# Side-chain changes in a minibinder against 6-carboxy-5,6,7,8-tetrahydropterin synthase

The target was 6-carboxy-5,6,7,8-tetrahydropterin synthase from Phycisphaerae.

Target sequence: MRLQRDVMPFQIASVRKFCAAHALKLYDGSMEPVHGHNWRVQVRVSADKLDAIGVVMDFHELEHLIDQLVVPWHNRHLNECPPFTTELNPTAENVAFHIGRSLKLPSGVTLLSVEVWETDENSALFEL

Starting binder sequence: MKARLKLESGREVIADLNLVSKQPDRIAYIGEHDDDMVFVQLIGDKIYVQVDDDPPQLATATIL

This is the structural model for those sequences.
Amino acid sequence: MRLQRDVMPFQIASVRKFCAAHALKLYDGSMEPVHGHNWRVQVRVSADKLDAIGVVMDFHELEHLIDQLVVPWHNRHLNECPPFTTELNPTAENVAFHIGRSLKLPSGVTLLSVEVWETDENSALFEL
Amino acid sequence: MKARLKLESGREVIADLNLVSKQPDRIAYIGEHDDDMVFVQLIGDKIYVQVDDDPPQLATATIL
Repeated sequence: MRLQRDVMPFQIASVRKFCAAHALKLYDGSMEPVHGHNWRVQVRVSADKLDAIGVVMDFHELEHLIDQLVVPWHNRHLNECPPFTTELNPTAENVAFHIGRSLKLPSGVTLLSVEVWETDENSALFEL
Repeated sequence: MKARLKLESGREVIADLNLVSKQPDRIAYIGEHDDDMVFVQLIGDKIYVQVDDDPPQLATATIL
């Protein structure tokens, strides 16, 4: 039996930041007061093998793909931005989920996780 | 709206502020200074400024 060490999954991650306000609908149906966060997003991706120059994918490409999703939110009220206009409470979990479902990664690159911090202390993780 | 905000602690930040809430007794803006979130609330005659996760502080503002 051959050891599974001949091909190890390679992973890279990129962190992007944006500032945005949000307000959550609370358990009683009321809206909390609007407040702001300096949001941090970490996307982790993998590949079974490296490409022609020895990378999973270009870090700048990964940064760009994340930015296409989060730059429209920068310095805005998330509740007024798609997808949070009507159907999703703009929680850290739903931010992570939306980013994870919306990323269009290159062939051969697999999403592992999206982690979103509202503060330095509090994060939500969407993991496949 | 670009503003200079002088916090009670003596810290001064300049941020481009975007309106994010306008209610009868509370107006709020969000912006950024040196990668830190700046959240500004106008409540009555007072201005409160929060930078990143720090507690809000009383502040004065100058529109630039």

All structures and all effects of sequence changes were inferred from computational prediction, not measured.

## Binder loop position 53 and strand 3

Carrying D53N, the binder was predicted to attach to the target about as firmly as the starting design. Binder D53 had placed its negative charge near the like charges of target D120 and E121. The neutral asparagine only grazed target T119 and D120, and removing the apparent repulsion brought no evident benefit. The starting sequence remained the working design.

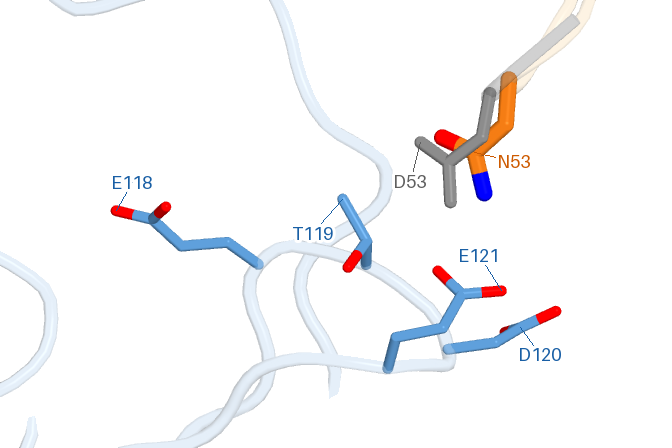
D53N beside target T119, D120 and E121, with the old side chain in gray, the new one in orange and target residues in blue. The close-ups each come from a single predicted structure, whose polar contacts are dashed; some don't hold up in repeat predictions, and the text doesn't count them.

The prediction for I30Y was much weaker binding. I30, on binder strand 3, had rested against target C19, A20, A21 and N75. The tyrosine variant could not be placed on the target with confidence, so its contacts were unknown. A large aromatic ring may not have fitted against this stretch of small residues.

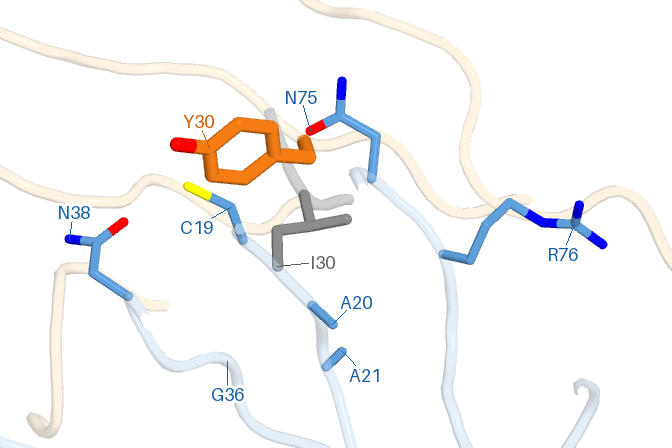
I30Y with target C19, A20, A21 and N75.

D53L was classed as neutral for predicted binding and was not kept. Leucine replaced the like-charge approach to target D120 and E121 with nonpolar contact against T119 and D120. Since neither an amide nor a hydrocarbon made a difference, this loop position appeared to contribute little.

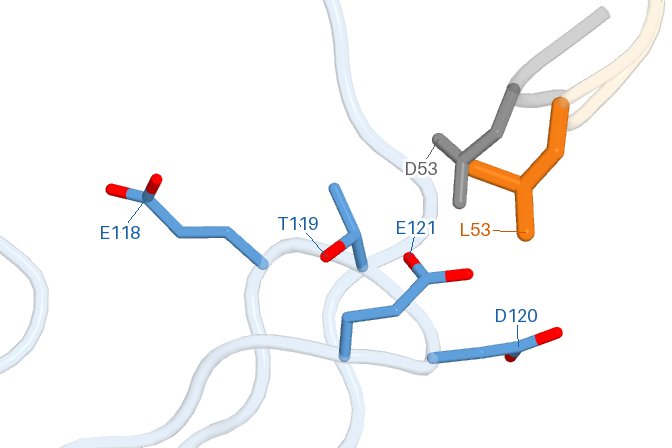
D53L with target T119, D120 and E121.

Compared with the working design, the R26T variant showed essentially no change in computed affinity. R26, on binder strand 3, had donated a hydrogen bond to the backbone of target V34. The shorter threonine made no lasting contact, and binder V20 also lost its packing against V34. Both interactions seemed dispensable in this background, although R26 stayed in the working design.

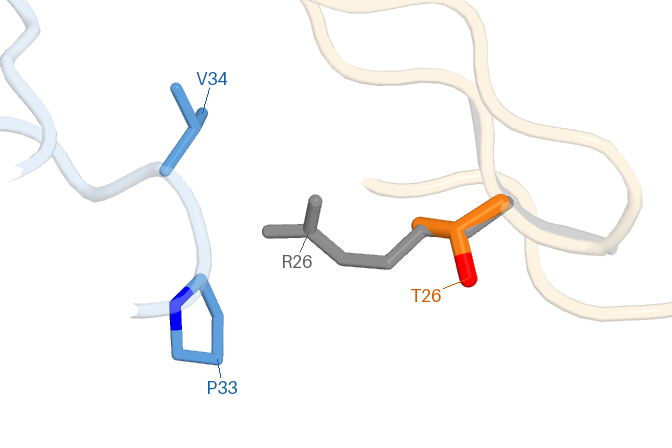
R26T with target P33 and V34.

With I30L, the binder appeared in the model to bind less tightly. Leucine met the same target residues as isoleucine (C19, A20, A21 and N75), while binder V20 lost contact with target V34. That loss had been tolerated with R26T, so shape was a likelier cause. Isoleucine branches at the β-carbon, which suits a strand, whereas leucine carries the same bulk farther out.

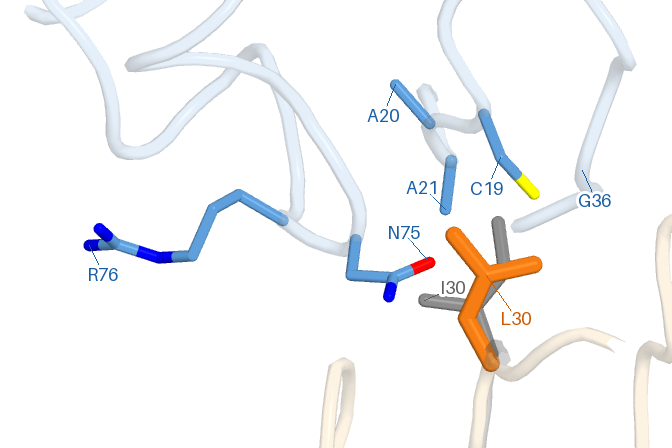
I30L with target C19, A20, A21 and N75.

Carrying I30Q, the binder was expected to attach far less firmly, and no reliable bound arrangement emerged. Glutamine put a polar amide where isoleucine had covered the largely nonpolar target C19, A20 and A21. Burying an amide without hydrogen-bonding partners is costly, which may have accounted for the result. I30 was retained.

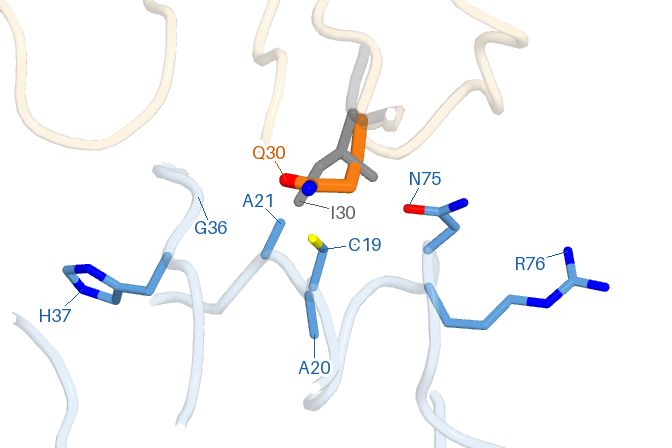
I30Q with target C19, A20, A21 and N75.

## Binder strands 2 to 4 and the target loops at V34 and N75

F39Y was predicted to make binding weaker. F39, on binder strand 4, had lain against target V34, H35 and G36. Tyrosine formed a hydrogen bond to the V34 backbone but kept its packing only with H35. The new bond apparently did not repay the poorer seating of the ring or the cost of stripping water from the hydroxyl.

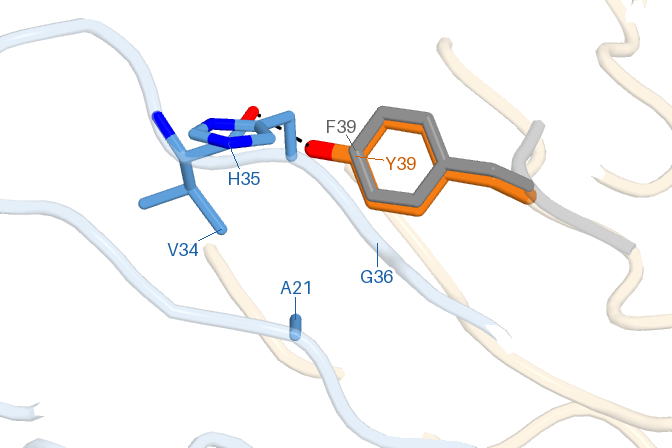
F39Y with target V34, H35 and G36.

The calculation marked E32R as destabilizing for binding. E32, on binder strand 3, had touched target C19 and hydrogen-bonded to H74. Arginine lay against both but bonded to target N38 instead. Elsewhere, binder D53 gained a hydrogen bond to the target D120 backbone, and binder V20 lost contact with target V34. The new bonds evidently did not compensate, suggesting that H74 was better served by an acidic partner.

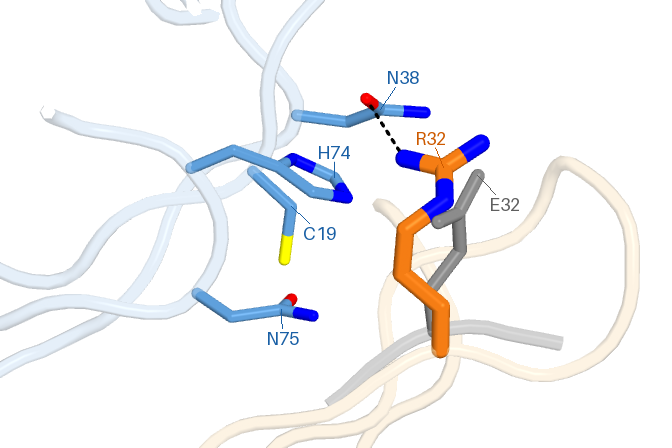
E32R with target C19, N38 and H74.

Relative to the working design, the N18K variant lost predicted affinity. N18, on binder strand 2, had hydrogen-bonded to the backbone of target N75. Lysine only brushed that residue, and the contact between binder V20 and target V34 again disappeared. A short amide probably held the backbone more precisely than a long, flexible amine could.

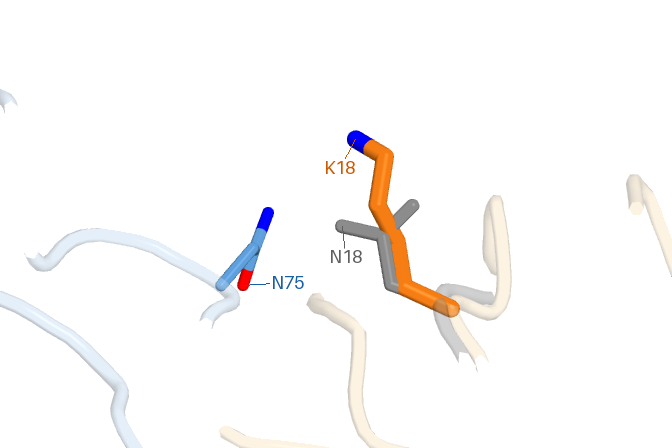
N18K with target N75.

With S21D, the modelled binder appeared to grip the target more tightly, and this variant became the working design. Serine and aspartate at this strand 2 position both lay against target V34, and no new hydrogen bond appeared. The contacts did not explain the gain, although an effect of charge or local conformation was possible.

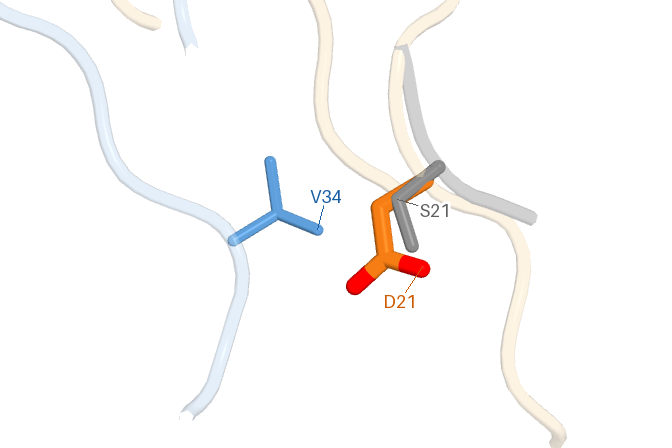
S21D with target V34.

Carrying I30V, the binder was predicted to hold the target less firmly than the new working design. In that design, I30 contacted target A20, A21 and N75, whereas valine contacted A21, N75 and R76. Binder M37 exchanged its packing on target N38 for a backbone hydrogen bond, binder D35 lost its own backbone bond to N38, and binder F39 left target G36. Valine is β-branched but one carbon smaller, so branching alone seemed insufficient without the volume of isoleucine.

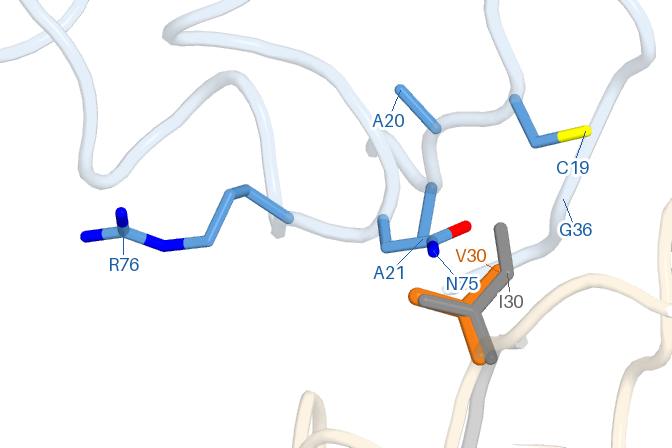
I30V with target A20, A21, N75 and R76.

By the same form of prediction, D21K made binding weaker. Lysine still lay against target V34, and binder F39 gained contact there, but binder R26 lost its hydrogen bond to the V34 backbone. The new positive charge may have disturbed the nearby arginine. Because R26T had been tolerated earlier, the lost bond was an incomplete explanation.

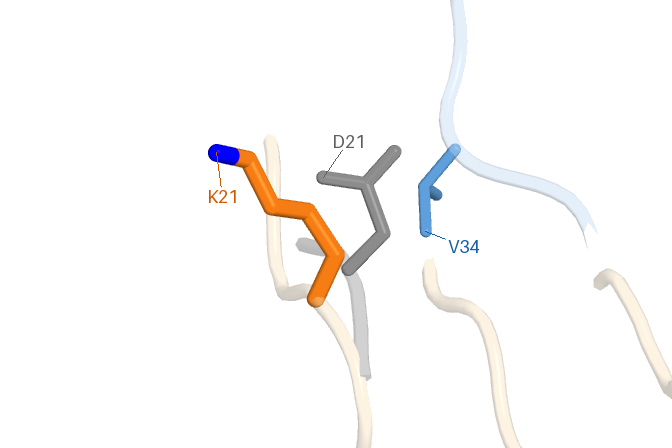
D21K with target V34.

D21P proved destabilizing for the computed complex. Proline contacted target H77 and E80 in place of V34. Binder V20 lost its packing on target A21 and V34, and binder R26 lost its hydrogen bond. Binder Q23 and F39 now met target V34, and binder I30 reached target R76. Proline restricts the backbone and lacks an amide hydrogen, so it probably distorted strand 2 and shifted the pose. D21 was retained.

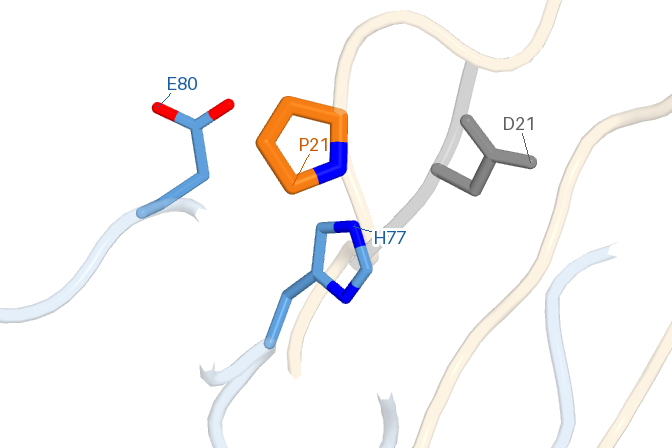
D21P with target H77 and E80, with the old binder superimposed on the new pose.

## Binder strands 3 and 4, the loop at position 52, and target H74 and N38

Against the working design, the binder carrying E32D showed a gain in predicted affinity. Glutamate had rested on target C19 and H74 and hydrogen-bonded to H74. Aspartate kept both interactions with H74 and added a hydrogen bond to target N75. It no longer touched target C19, which binder I30 now contacted. The shorter acid seemed to position its carboxylate better while leaving C19 to a nonpolar neighbor. The change was carried forward alongside S21D.

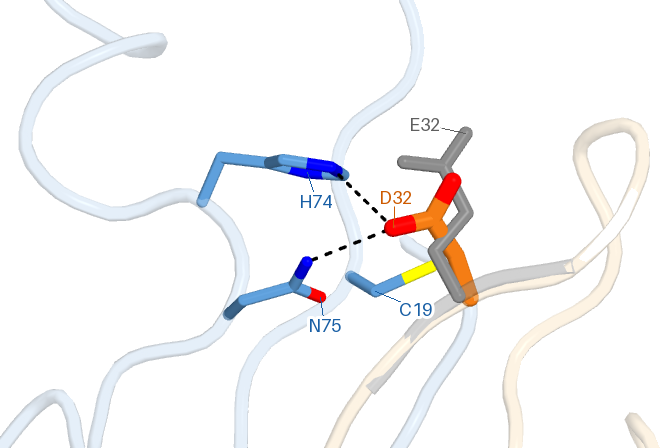
E32D with target C19, H74 and N75.

With I30L in this updated background, the binder again appeared to bind less tightly in the model. Leucine preserved the contacts with target C19, A20, A21 and N75, but this time binder F39 lost its packing on target G36. The same outcome with a different secondary loss supported a preference for the shape of isoleucine itself.

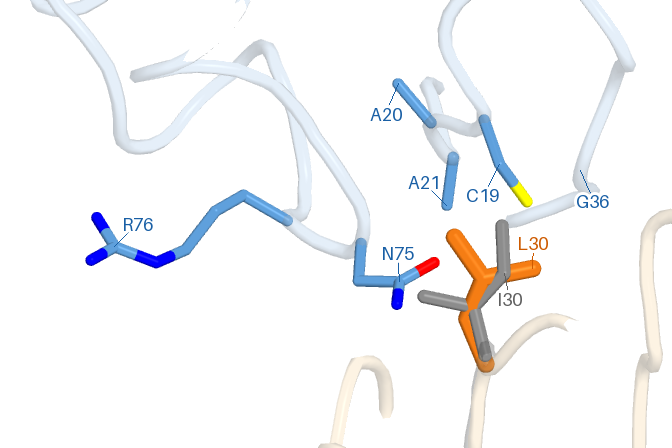
I30L in the binder containing D21 and D32, with target C19, A20, A21 and G36.

Carrying V40P, the binder was expected to attach much less firmly. V40, on binder strand 4, had made no consistent contact with the target, yet the proline variant gave no trustworthy pose. Proline interrupts the backbone hydrogen bonding of a sheet, so it may have deformed the strand that presented binder M37 and F39.

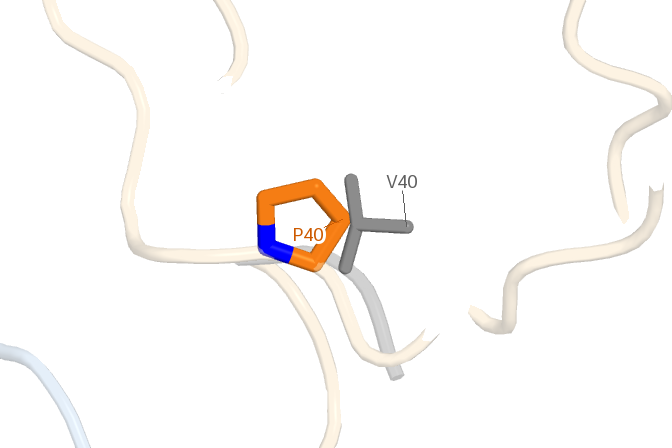
V40P, with no target residue close enough to be drawn.

D32L was predicted to make binding far weaker. Leucine packed against target C19 and H74 but could not form the hydrogen bonds that aspartate had made to H74 and N75. Together with E32R, this suggested that packing at this position could not substitute for a well-placed hydrogen-bond acceptor. D32 was retained.

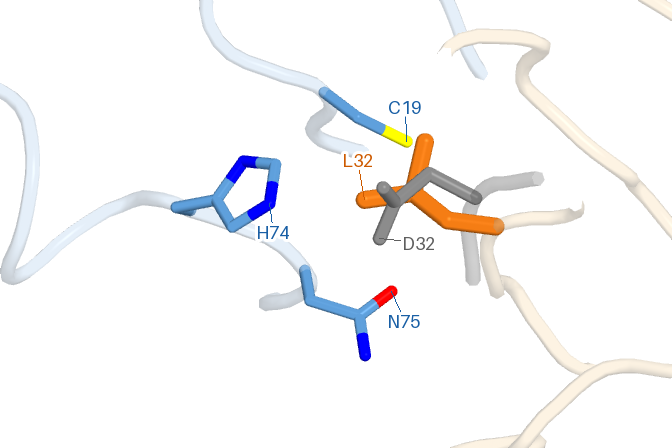
D32L with target C19, H74 and N75.

D52N was classed as stabilizing for predicted binding and was adopted. Both aspartate and asparagine at this binder loop position hydrogen-bonded to target N38, so the contacts alone did not account for the gain. The amide may have kept the bond at a lower cost of desolvation, or reduced the negative charge facing the acidic target loop. The latter was uncertain, since neutralizing the adjacent binder D53 had made no difference.

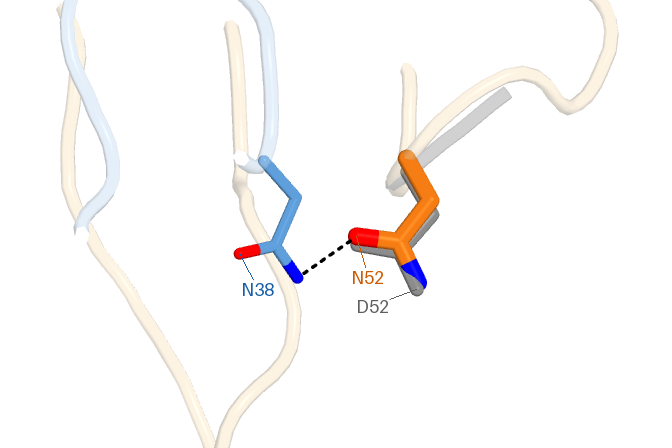
D52N with target N38.

## The interface as a whole

The best design combined S21D+E32D+D52N. Its predicted binding was far stronger than that of the starting design, and its interface was modelled with confidence.

Final binder sequence: MKARLKLESGREVIADLNLVDKQPDRIAYIGDHDDDMVFVQLIGDKIYVQVNDDPPQLATATIL

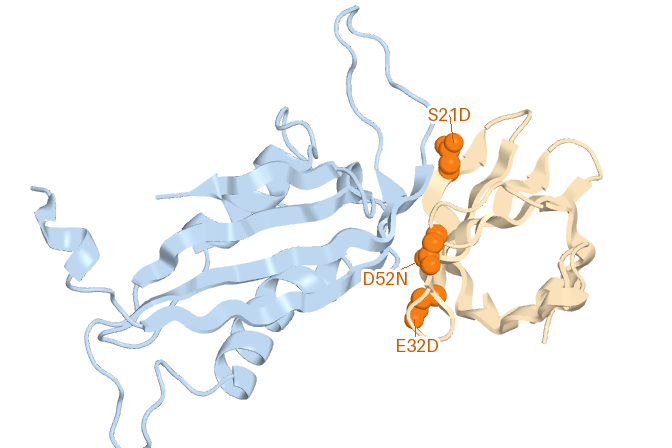
The whole final complex, with the target in pale blue, the binder in pale orange and the side chains that differ from the start as orange spheres.

The predictions favored a closely fitted nonpolar center. Binder position 30 called for isoleucine against target C19, A20, A21 and N75, with smaller, differently branched, aromatic and polar replacements all faring worse. Position 39 preferred phenylalanine to tyrosine over target H35 and G36. Binder V20 packed against target A21, V34 and H77, and binder M37 against C19 and G36 to N38, although neither was varied.

Around this center, the predictions favored short polar side chains: asparagine at 18 for the target N75 backbone, aspartate at 32 for H74 and N75, and asparagine at 52 for N38. Aspartate was also preferred at 21, beside target V34, for reasons that remained unclear. Positions 26 and 53 tolerated the replacements tried.

The changes to avoid were long basic side chains at 18, 21 and 32, a nonpolar replacement for the acid at 32, and proline at strand positions 21 and 40. An added hydrogen bond or a removed like charge did not by itself improve predicted binding, and the favored changes were small adjustments that left the nonpolar center in place.